# Shaping a Minibinder for a Ryegrass Dirigent Protein

The target is dirigent protein 21-like from perennial ryegrass, Lolium perenne. The binding site spans several strands and neighboring loops, mixing hydrophobic, polar and charged residues.

Target sequence: MAFPSFAMSLLLLFLTMPYSSLSLSCPATSCECELSMQLYLHQIVQGQPTHNQVVTSETNEPGGFGMHVVVDWAVVDAVQPNATVIAHAKGQLVRASVGFPARYVNYFSVVFQNGRFSESTLEVMGNFYDDKNDGQMAVVGGTGEFVSAHGVIKYKKVQGIPNVESYREFNISASYPATTGYTCDTAIL

Starting binder, a three-helix minibinder: SRREEGIEEIVKLLEEYKANPKLKDYYEKSKDSFIEVLENGSEDDLEFLYMRLEYRKKKAESQ

Predicted structure:
């Protein structure tokens, strides 16, 4: 049955038209959400319940140039044993200094595990362990709500037992584009 | 002090290195670096030295 060629063509055109999904971006006004959090990074070298950083390789270089460490650090809301885990910093660091003072180059994802930001990430890169107790690292991106995030994490060691565990302040300041369907509500904490 | 406790733990590991034929050459080659960390290193430098020494010791024991 080839009779209604133009009528069937119009119907087939509707049936075969590709479905488009259009996400509207924010207009030319301010379209960025601001994130500001004070959290704490909990590093465990040895002890209970278990360590959350481990050397996975090193070289024979006398100063440890090229040592590689994998991390799964807890990001918590307080400096205490039973603090709520808000996120995990998952990634790696490398000793990237031939000599001294040592520089450790980090990359990790801050993976949020509950609440509004669950499964969203901030992507963080920089020197985490230099020869000072405090410093900063760049937020270079994100996923989920934090797509195209940019900013800084300022850190400072606030408590620790050498070779056992430490807590660092993790002051997160980041901006990211609002997307259709999200509200820039900074009252999340 | 807690720094001194961390240093004592590292020194104990370094004595094990000096006594172990599988680790002794690395110790002799590296001892100036270890001294630098022990005298002038941050707590983070000490922590990563501890982790590195434990990793290498465990590898030597498994061989």
């Amino acid at each position: 049955m080839a009779f209604p060629s133009f009528a069937m063509s119009l119907l087939l055109l509707f049936l075969t038209m590709p479905y488009s999904s259009l996400s509207l971006s924010c207009p030319a006004t301010s379209c960025e959400c601001e994130l500001s959090m004070q959290l704490y990074l909990h590093q465990i070298v040895q002890g209970q319940p278990t360590h959350n950083q481990v050397v996975t390789s090193e070289t024979n270089e006398p100063g440890g140039f090229g040592m590689h460490v994998v991390v799964d650090w807890a990001v918590v809301d307080a400096v205490q044993p039973n603090a709520t885990v808000i996120a995990h910093a998952k990634g790696q660091l490398v000793r990237a200094s031939v000599g001294f003072p040592a520089r450790y180059v980090n990359y990790f994802s801050v993976v949020f595990q509950n609440g509004r930001f669950s499964e969203s990430t901030l992507e963080v890169m920089g020197n985490f362990y230099d020869d000072k107790n405090d410093g900063q690292m760049a937020v270079v991106g994100g996923t989920g709500e934090f797509v195209s995030a940019h900013g800084v994490i300022k850190y400072k060691k606030v408590q620790g037992i050498p070779n056992v565990e430490s807590y660092r302040e993790f002051n997160i300041s980041a901006s990211y584009p609002a997307t259709t369907g999200y509200t820039c509500d900074t009252a999340i904490l | 002090s807690r720094r001194e406790e961390g240093i004592e733990e590292i020194v104990k590991l370094l004595e094990e290195y000096k006594a172990n034929p599988k680790l002794k050459d690395y110790y002799e080659k590296s001892k100036d670096s270890f001294i630098e960390v022990l005298e002038n290193g941050s707590e983070d430098d000490l922590e990563f030295l501890y982790m590195r020494l434990e990793y290498r010791k465990k590898k030597a024991e498994s061989q």

Every structure here is computed, and every binding verdict is a prediction from the modeled interface, not a measurement. Each variant is built on and compared with the template, the best design so far.

## The central face and flanking loops

Binder Phe48 rests against target Met67, Val69, Leu93 and Tyr104, and binder Arg52 against target Glu58, Gly64 and Met67. Can the F48Y, R52K variant out-bind the template?

Result: No, it is predicted to fall far short. No reliable pose emerges. Tyrosine may bring an unwelcome hydroxyl into a greasy patch, though the shorter lysine could also be responsible.

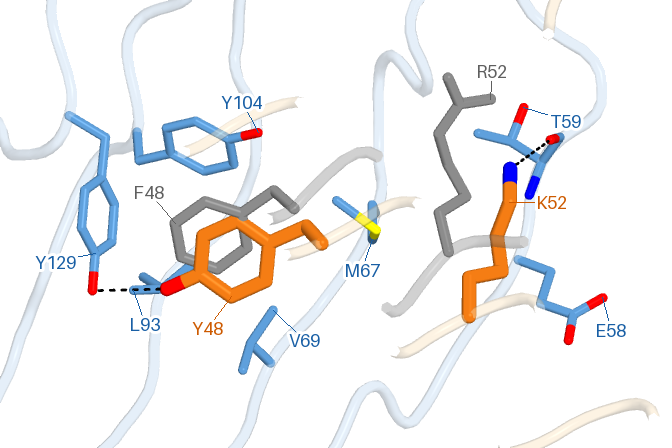
F48Y and R52K near target Glu58, Met67, Leu93 and Tyr104, with old side chains gray, new ones orange and target residues blue. Here and below, any dashes link polar atoms that lie close in one sampled model; the discussion ignores those that don't recur across predictions.

Binder Arg2 touches target Pro162, while binder Glu43 forms a salt bridge with target Lys157. Is the effect of R2K with E43K on affinity positive, negative or null?

Result: Null, by prediction. The binder docks differently, and neither lysine holds a steady contact. Reversing the charge beside target Lys157 may discourage the original pose, but the contacts don't explain the tie.

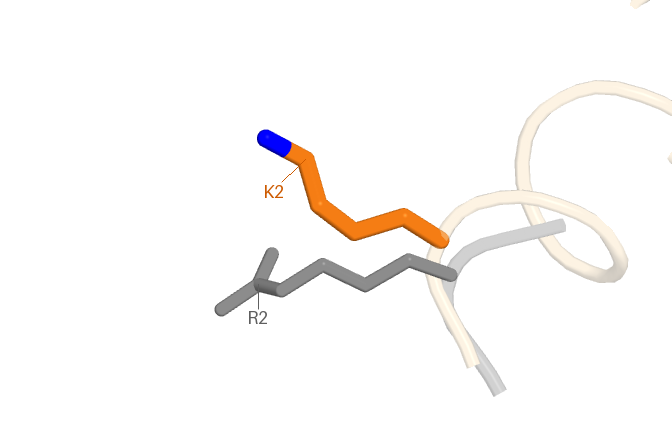
R2K, with the template overlaid on the variant's pose.

The backbone of binder Gly6 hydrogen-bonds to target Asn163, and binder Ser33 grazes target Pro62 and Gly63. Is the G6D, S33L variant an improvement?

Result: No, it's a large predicted step backward, with no dependable pose. Both replacements add bulk near target loops, so crowding is plausible.

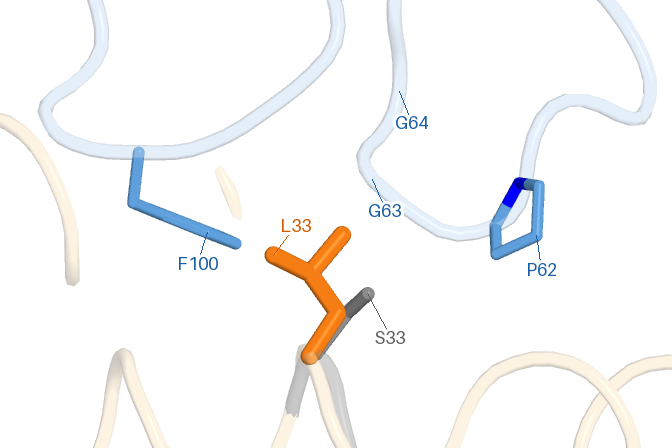
S33L overlaid on the template's pose, near target Pro62, Gly63 and Phe100.

Binder Glu9 hydrogen-bonds to target Gln46 and Asn163, while Ser33 sits at the target's Pro62 loop. Can the E9M, S33A variant out-bind the template?

Result: No, predicted binding is far weaker, and the placement is uncertain. Methionine cannot reproduce glutamate's hydrogen bonds and alanine lacks serine's hydroxyl. Either loss might matter.

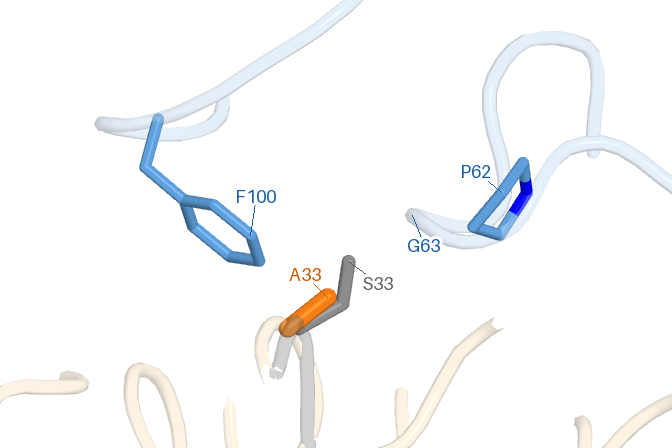
S33A overlaid on the template's pose, near target Pro62, Gly63 and Phe100.

Binder Arg52 lies against target Glu58, Gly64 and Met67. Binder Arg56 salt-bridges to that glutamate and hydrogen-bonds to target Asn60. What is the effect of R52Q with R56L on affinity?

Result: Null, in the model. The binder adopts another pose, where Gln52 hydrogen-bonds to target Glu165 and Leu56 has no steady partner. The arginines may help specify the original pose, though this alternative fares about as well.

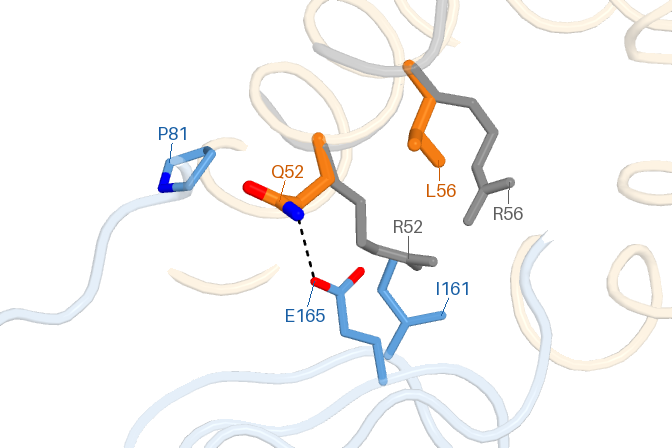
R52Q and R56L near target Pro81, Ile161 and Glu165, with the template overlaid.

## The start of helix 3

Binder Asp44 salt-bridges to target Lys157 and Arg168. Binder Glu47 touches target Val45 and hydrogen-bonds to target Gln53. Does the D44T, E47N variant improve on the template?

Result: Yes, it's a predicted improvement, and it becomes the template. Thr44 meets target Tyr104 and hydrogen-bonds to target Asp130 and Arg168. Asn47 still touches target Val45 but now bonds to the backbone of target Asn163. A short, neutral amide may suit that spot, although the replacements share the credit.

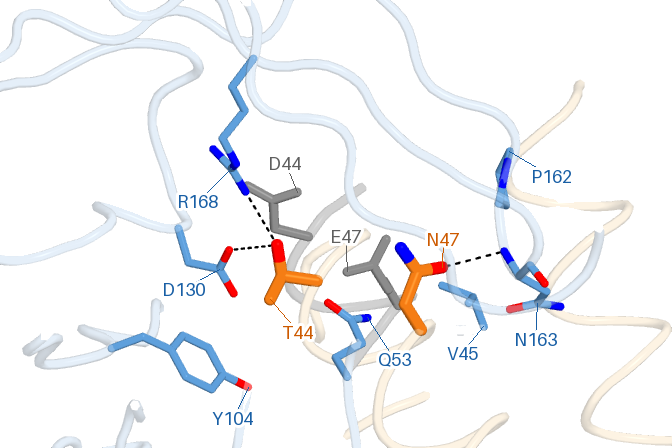
D44T and E47N near target Val45, Tyr104, Asp130, Asn163 and Arg168.

Binder Glu43 now contacts target Lys157 and Pro162, while Thr44 engages target Tyr104, Asp130 and Arg168. Can the E43D, T44D variant out-bind this template?

Result: Yes, it is predicted to, and both replacements carry forward. Asp43 keeps the glutamate's contacts and adds a backbone hydrogen bond to target Asp131. The restored Asp44 salt-bridges to target Arg168. Both lie near the like-charged Asp131, but pairing with the target's basic residues apparently outweighs that repulsion.

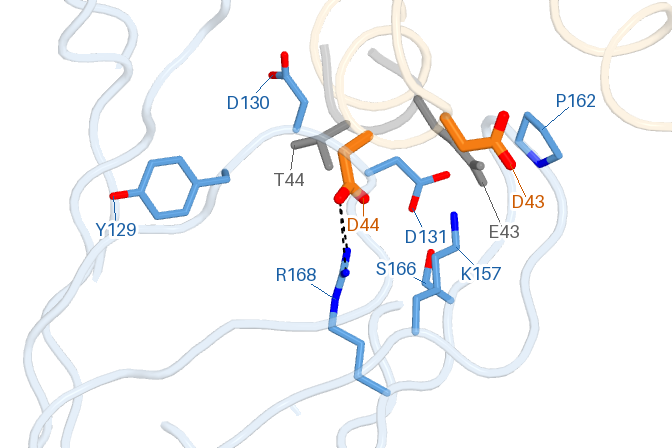
E43D and T44D near target Asp131, Lys157, Pro162 and Arg168.

Binder Asp45 hydrogen-bonds to target Tyr104, close to the negative charge of target Asp130. Binder Tyr50 lies against target Val45, Gln46 and Asn163. Is the effect of D45Q with Y50F positive, negative or null?

Result: Null for predicted affinity, so the template stays. Phe50 keeps the same neighbors, suggesting the hydroxyl is dispensable. Gln45 hydrogen-bonds to target Asp130, but binder Asp43 loses its salt bridge to target Lys157, perhaps canceling the benefit.

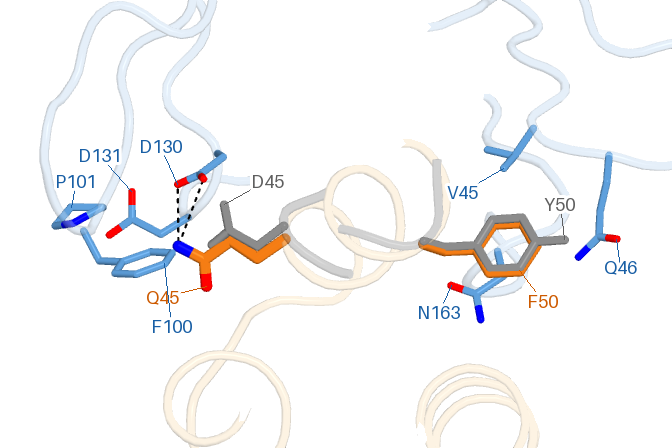
D45Q and Y50F near target Val45, Gln46, Asp130 and Asn163.

Binder Gly6 offers its backbone to target Asn163, and binder Asp45 bonds to target Tyr104. Is the G6A, D45Q variant an improvement?

Result: No, it's predicted to be on par. Ala6 preserves the backbone bond and touches target Pro162 and Asn163, so a methyl group seems to fit. Gln45 again bonds to target Asp130, and the salt bridge to target Lys157 again disappears.

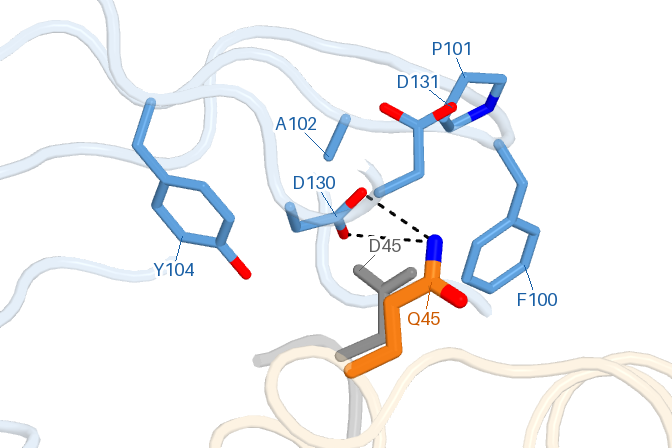
D45Q near target Phe100, Tyr104, Asp130 and Asp131.

## The loops around the site

Binder Glu36 leans on target Phe100, and binder Tyr50 covers target Val45, Gln46 and Asn163. Can the E36D, Y50I variant out-bind the template?

Result: No, it falls far short in the prediction. In a changed pose, Asp36 only brushes target Pro162 and Ile50 has no lasting contact. Since phenylalanine is tolerated at 50, the ring may matter, though shortening Glu36 could also hurt.

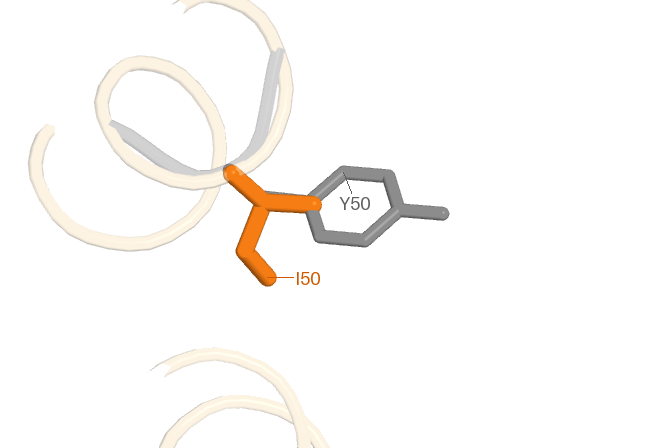
Y50I, with the template overlaid on the variant's pose.

Binder Gly6 and Glu9 both hydrogen-bond to target Asn163, and Glu9 also reaches target Gln46. What is the effect of G6P with E9L on affinity?

Result: Strongly negative, as modeled. The binder repositions, and neither new residue stays in contact. Proline tends to disrupt helices and leucine's side chain cannot hydrogen-bond, so either could loosen helix 1's hold.

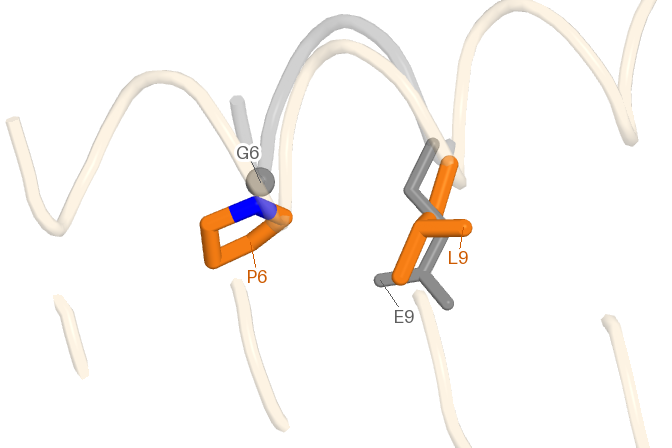
G6P and E9L, with the template overlaid on the variant's pose.

## Both ends of helix 3 and its neighbors

Binder Asp45 bonds to target Tyr104, while binder Arg56 engages target Glu58, Asn60 and the Thr59 backbone. Does the D45E, R56P variant improve on the template?

Result: No, predicted binding takes a large step backward. The pose changes, leaving Glu45 skimming target Gly160 and Pro56 without a steady partner. Proline removes arginine's bonds and may distort the helix, while glutamate's extra length could also interfere.

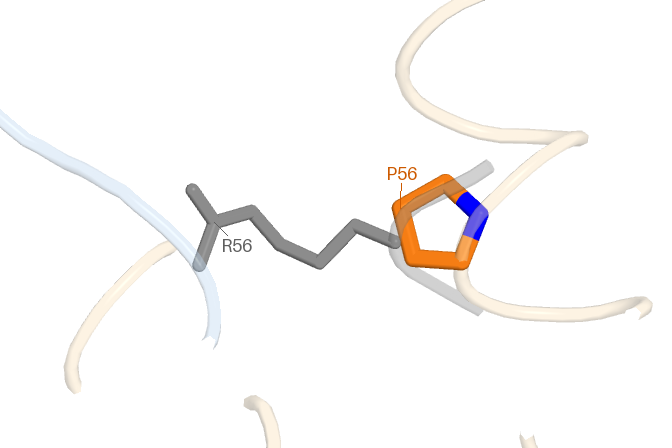
R56P, with the template overlaid on the variant's pose.

Binder Arg52 now salt-bridges to target Glu58. Binder Tyr55 lies along target Val55 through Glu58, hydrogen-bonding to the Thr56 backbone. Can the R52M, Y55F variant out-bind the template?

Result: No, it is predicted to bind far more weakly. The binder docks differently, with Met52 against target Ile161 and Glu165, and Phe55 against target Pro81 and Asn82. Losing both polar links may release this end of the helix.

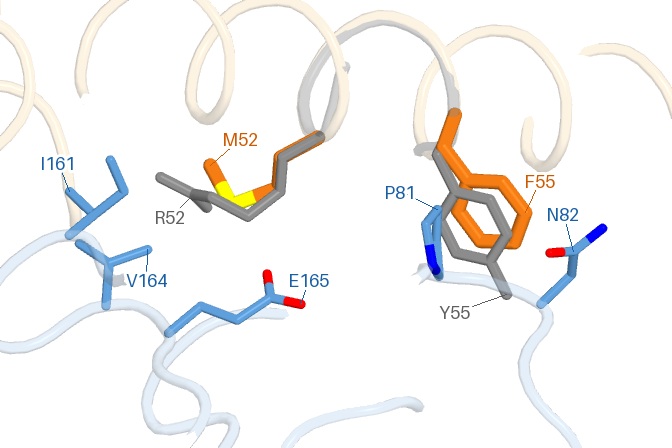
R52M and Y55F near target Pro81, Asn82, Ile161 and Glu165, with the template overlaid.

Binder Asp43 pairs with target Lys157, and binder Asp45 with target Tyr104. Is the effect of D43K with D45R positive, negative or null?

Result: Strongly negative for predicted affinity, with no convincing pose. Two long, positive side chains may fit poorly near target Lys157 and Arg168, despite the acidic residues nearby.

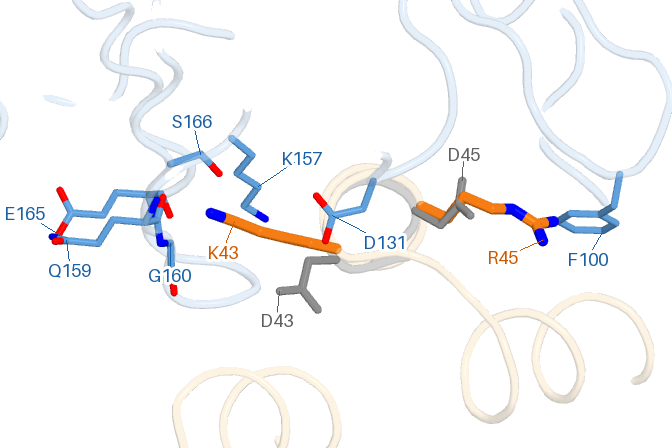
D43K and D45R overlaid on the template's pose, near target Phe100, Asp131 and Lys157.

Binder Asp45 hydrogen-bonds to target Tyr104, and binder Tyr55 to the backbone of target Thr56. Is the D45Q, Y55F variant an improvement?

Result: No, the prediction puts it on par. Gln45 makes the same trade as before, and Phe55 still covers target Val55 through Glu58 without the hydrogen bond. The ring seems sufficient, which points toward R52M in the earlier R52M, Y55F loss.

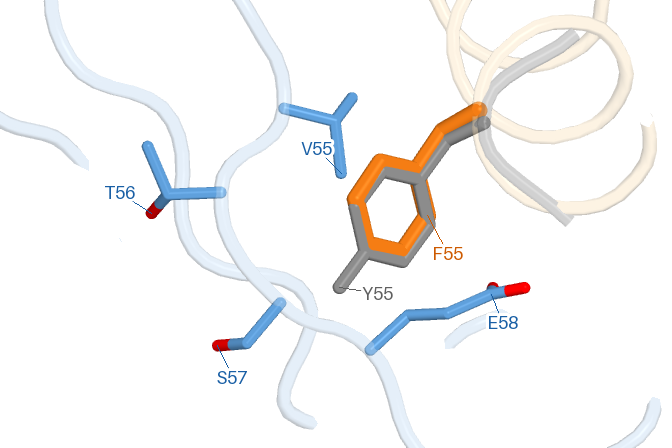
Y55F beside target Val55, Thr56, Ser57 and Glu58.

Binder Arg52 and Arg56 both salt-bridge to target Glu58. Can the R52K, R56Y variant out-bind the template?

Result: No, it is predicted to fall short. In a different pose, Lys52 salt-bridges and Tyr56 hydrogen-bonds to target Glu165. Keeping one positive charge apparently isn't enough to preserve the original arrangement.

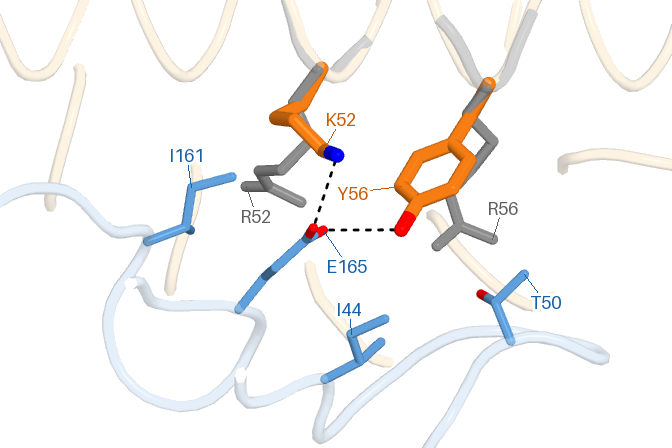
R52K and R56Y near target Ile161 and Glu165, with the template overlaid.

Binder Tyr26 touches target Asn60 and Pro62 and hydrogen-bonds to the backbone of target Glu61 and Pro62. Binder Arg56 grips the same loop. What is the effect of Y26F with R56Y on affinity?

Result: Strongly negative, by prediction. The pose changes, taking Phe26 to target Gln46 and Val164, and Tyr56 to target Glu165. Removing two sets of hydrogen bonds to one loop probably costs the binder an anchor.

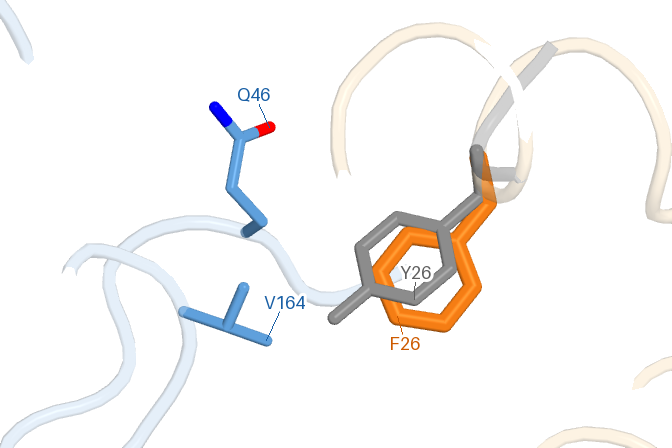
Y26F near target Gln46 and Val164, with the template overlaid.

Binder Arg3 grazes target Pro162, while binder Arg56 holds target Glu58, Thr59 and Asn60. Does the R3Q, R56Q variant improve on the template?

Result: No, it's a large predicted step backward. Gln3 still grazes target Pro162, but Gln56 scarcely reaches target Glu58. The pose shifts, and binder Glu9 and Tyr26 lose contacts too. The lost salt bridge is the likelier cause, though it isn't tested alone.

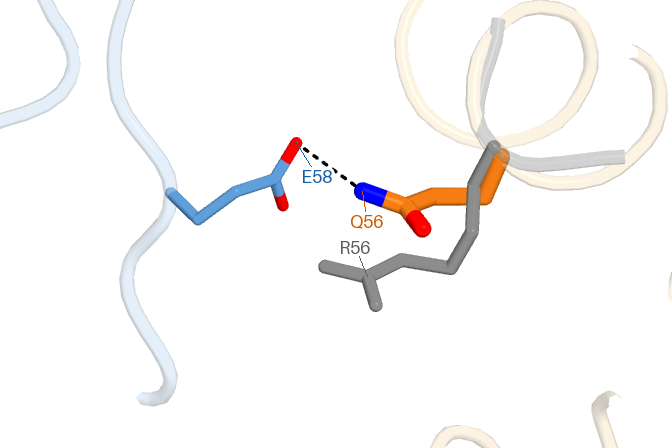
R56Q beside target Glu58, with the template overlaid.

## The complete interface

The best design is the E43D, T44D variant. Because position 44 returns to aspartate, it differs from the start only by E43D and E47N, yet it is predicted to bind far better, with a confidently modeled interface.

Final binder: SRREEGIEEIVKLLEEYKANPKLKDYYEKSKDSFIEVLENGSDDDLNFLYMRLEYRKKKAESQ

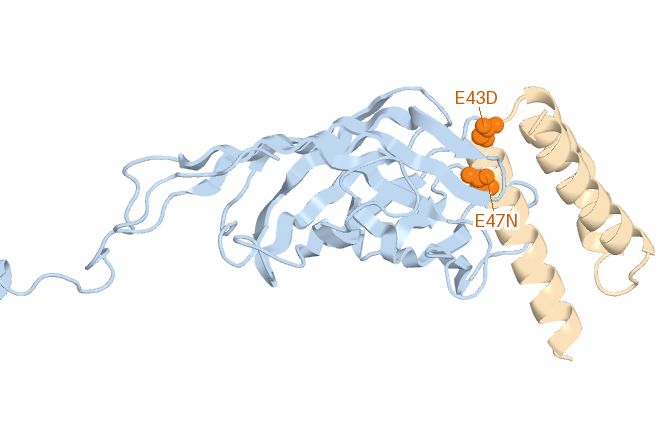
The final complex, with the target pale blue, the binder pale orange and the changed side chains as orange spheres.

## What this target wants

The predictions favor a hydrophobic center on helix 3, with binder Phe48 against target Met67, Leu93 and Tyr104, and binder Met51 against target Val45 and Val55. Binder positions 50 and 55 appear to want aromatic rings, with hydroxyls optional.

Around that center, they favor short polar side chains: binder Asp43 and Asp44 facing target Lys157 and Arg168, and binder Asn47 reaching the target's Asn163 backbone. Position 45 accepts aspartate or glutamine. Binder Arg52 and Arg56 pair with target Glu58, and every variant replacing either changes or loses the pose, although one ties with its template.

On the other helices, the models favor glycine or alanine at 6, Glu9 for hydrogen bonds to target Gln46 and Asn163, and Tyr26 and Ser33 for the target's Pro62 loop. They argue against helical prolines, hydrophobic replacements at 9, and positive charges at both 43 and 45. Since the replacements come in pairs, these single-position preferences remain inferences.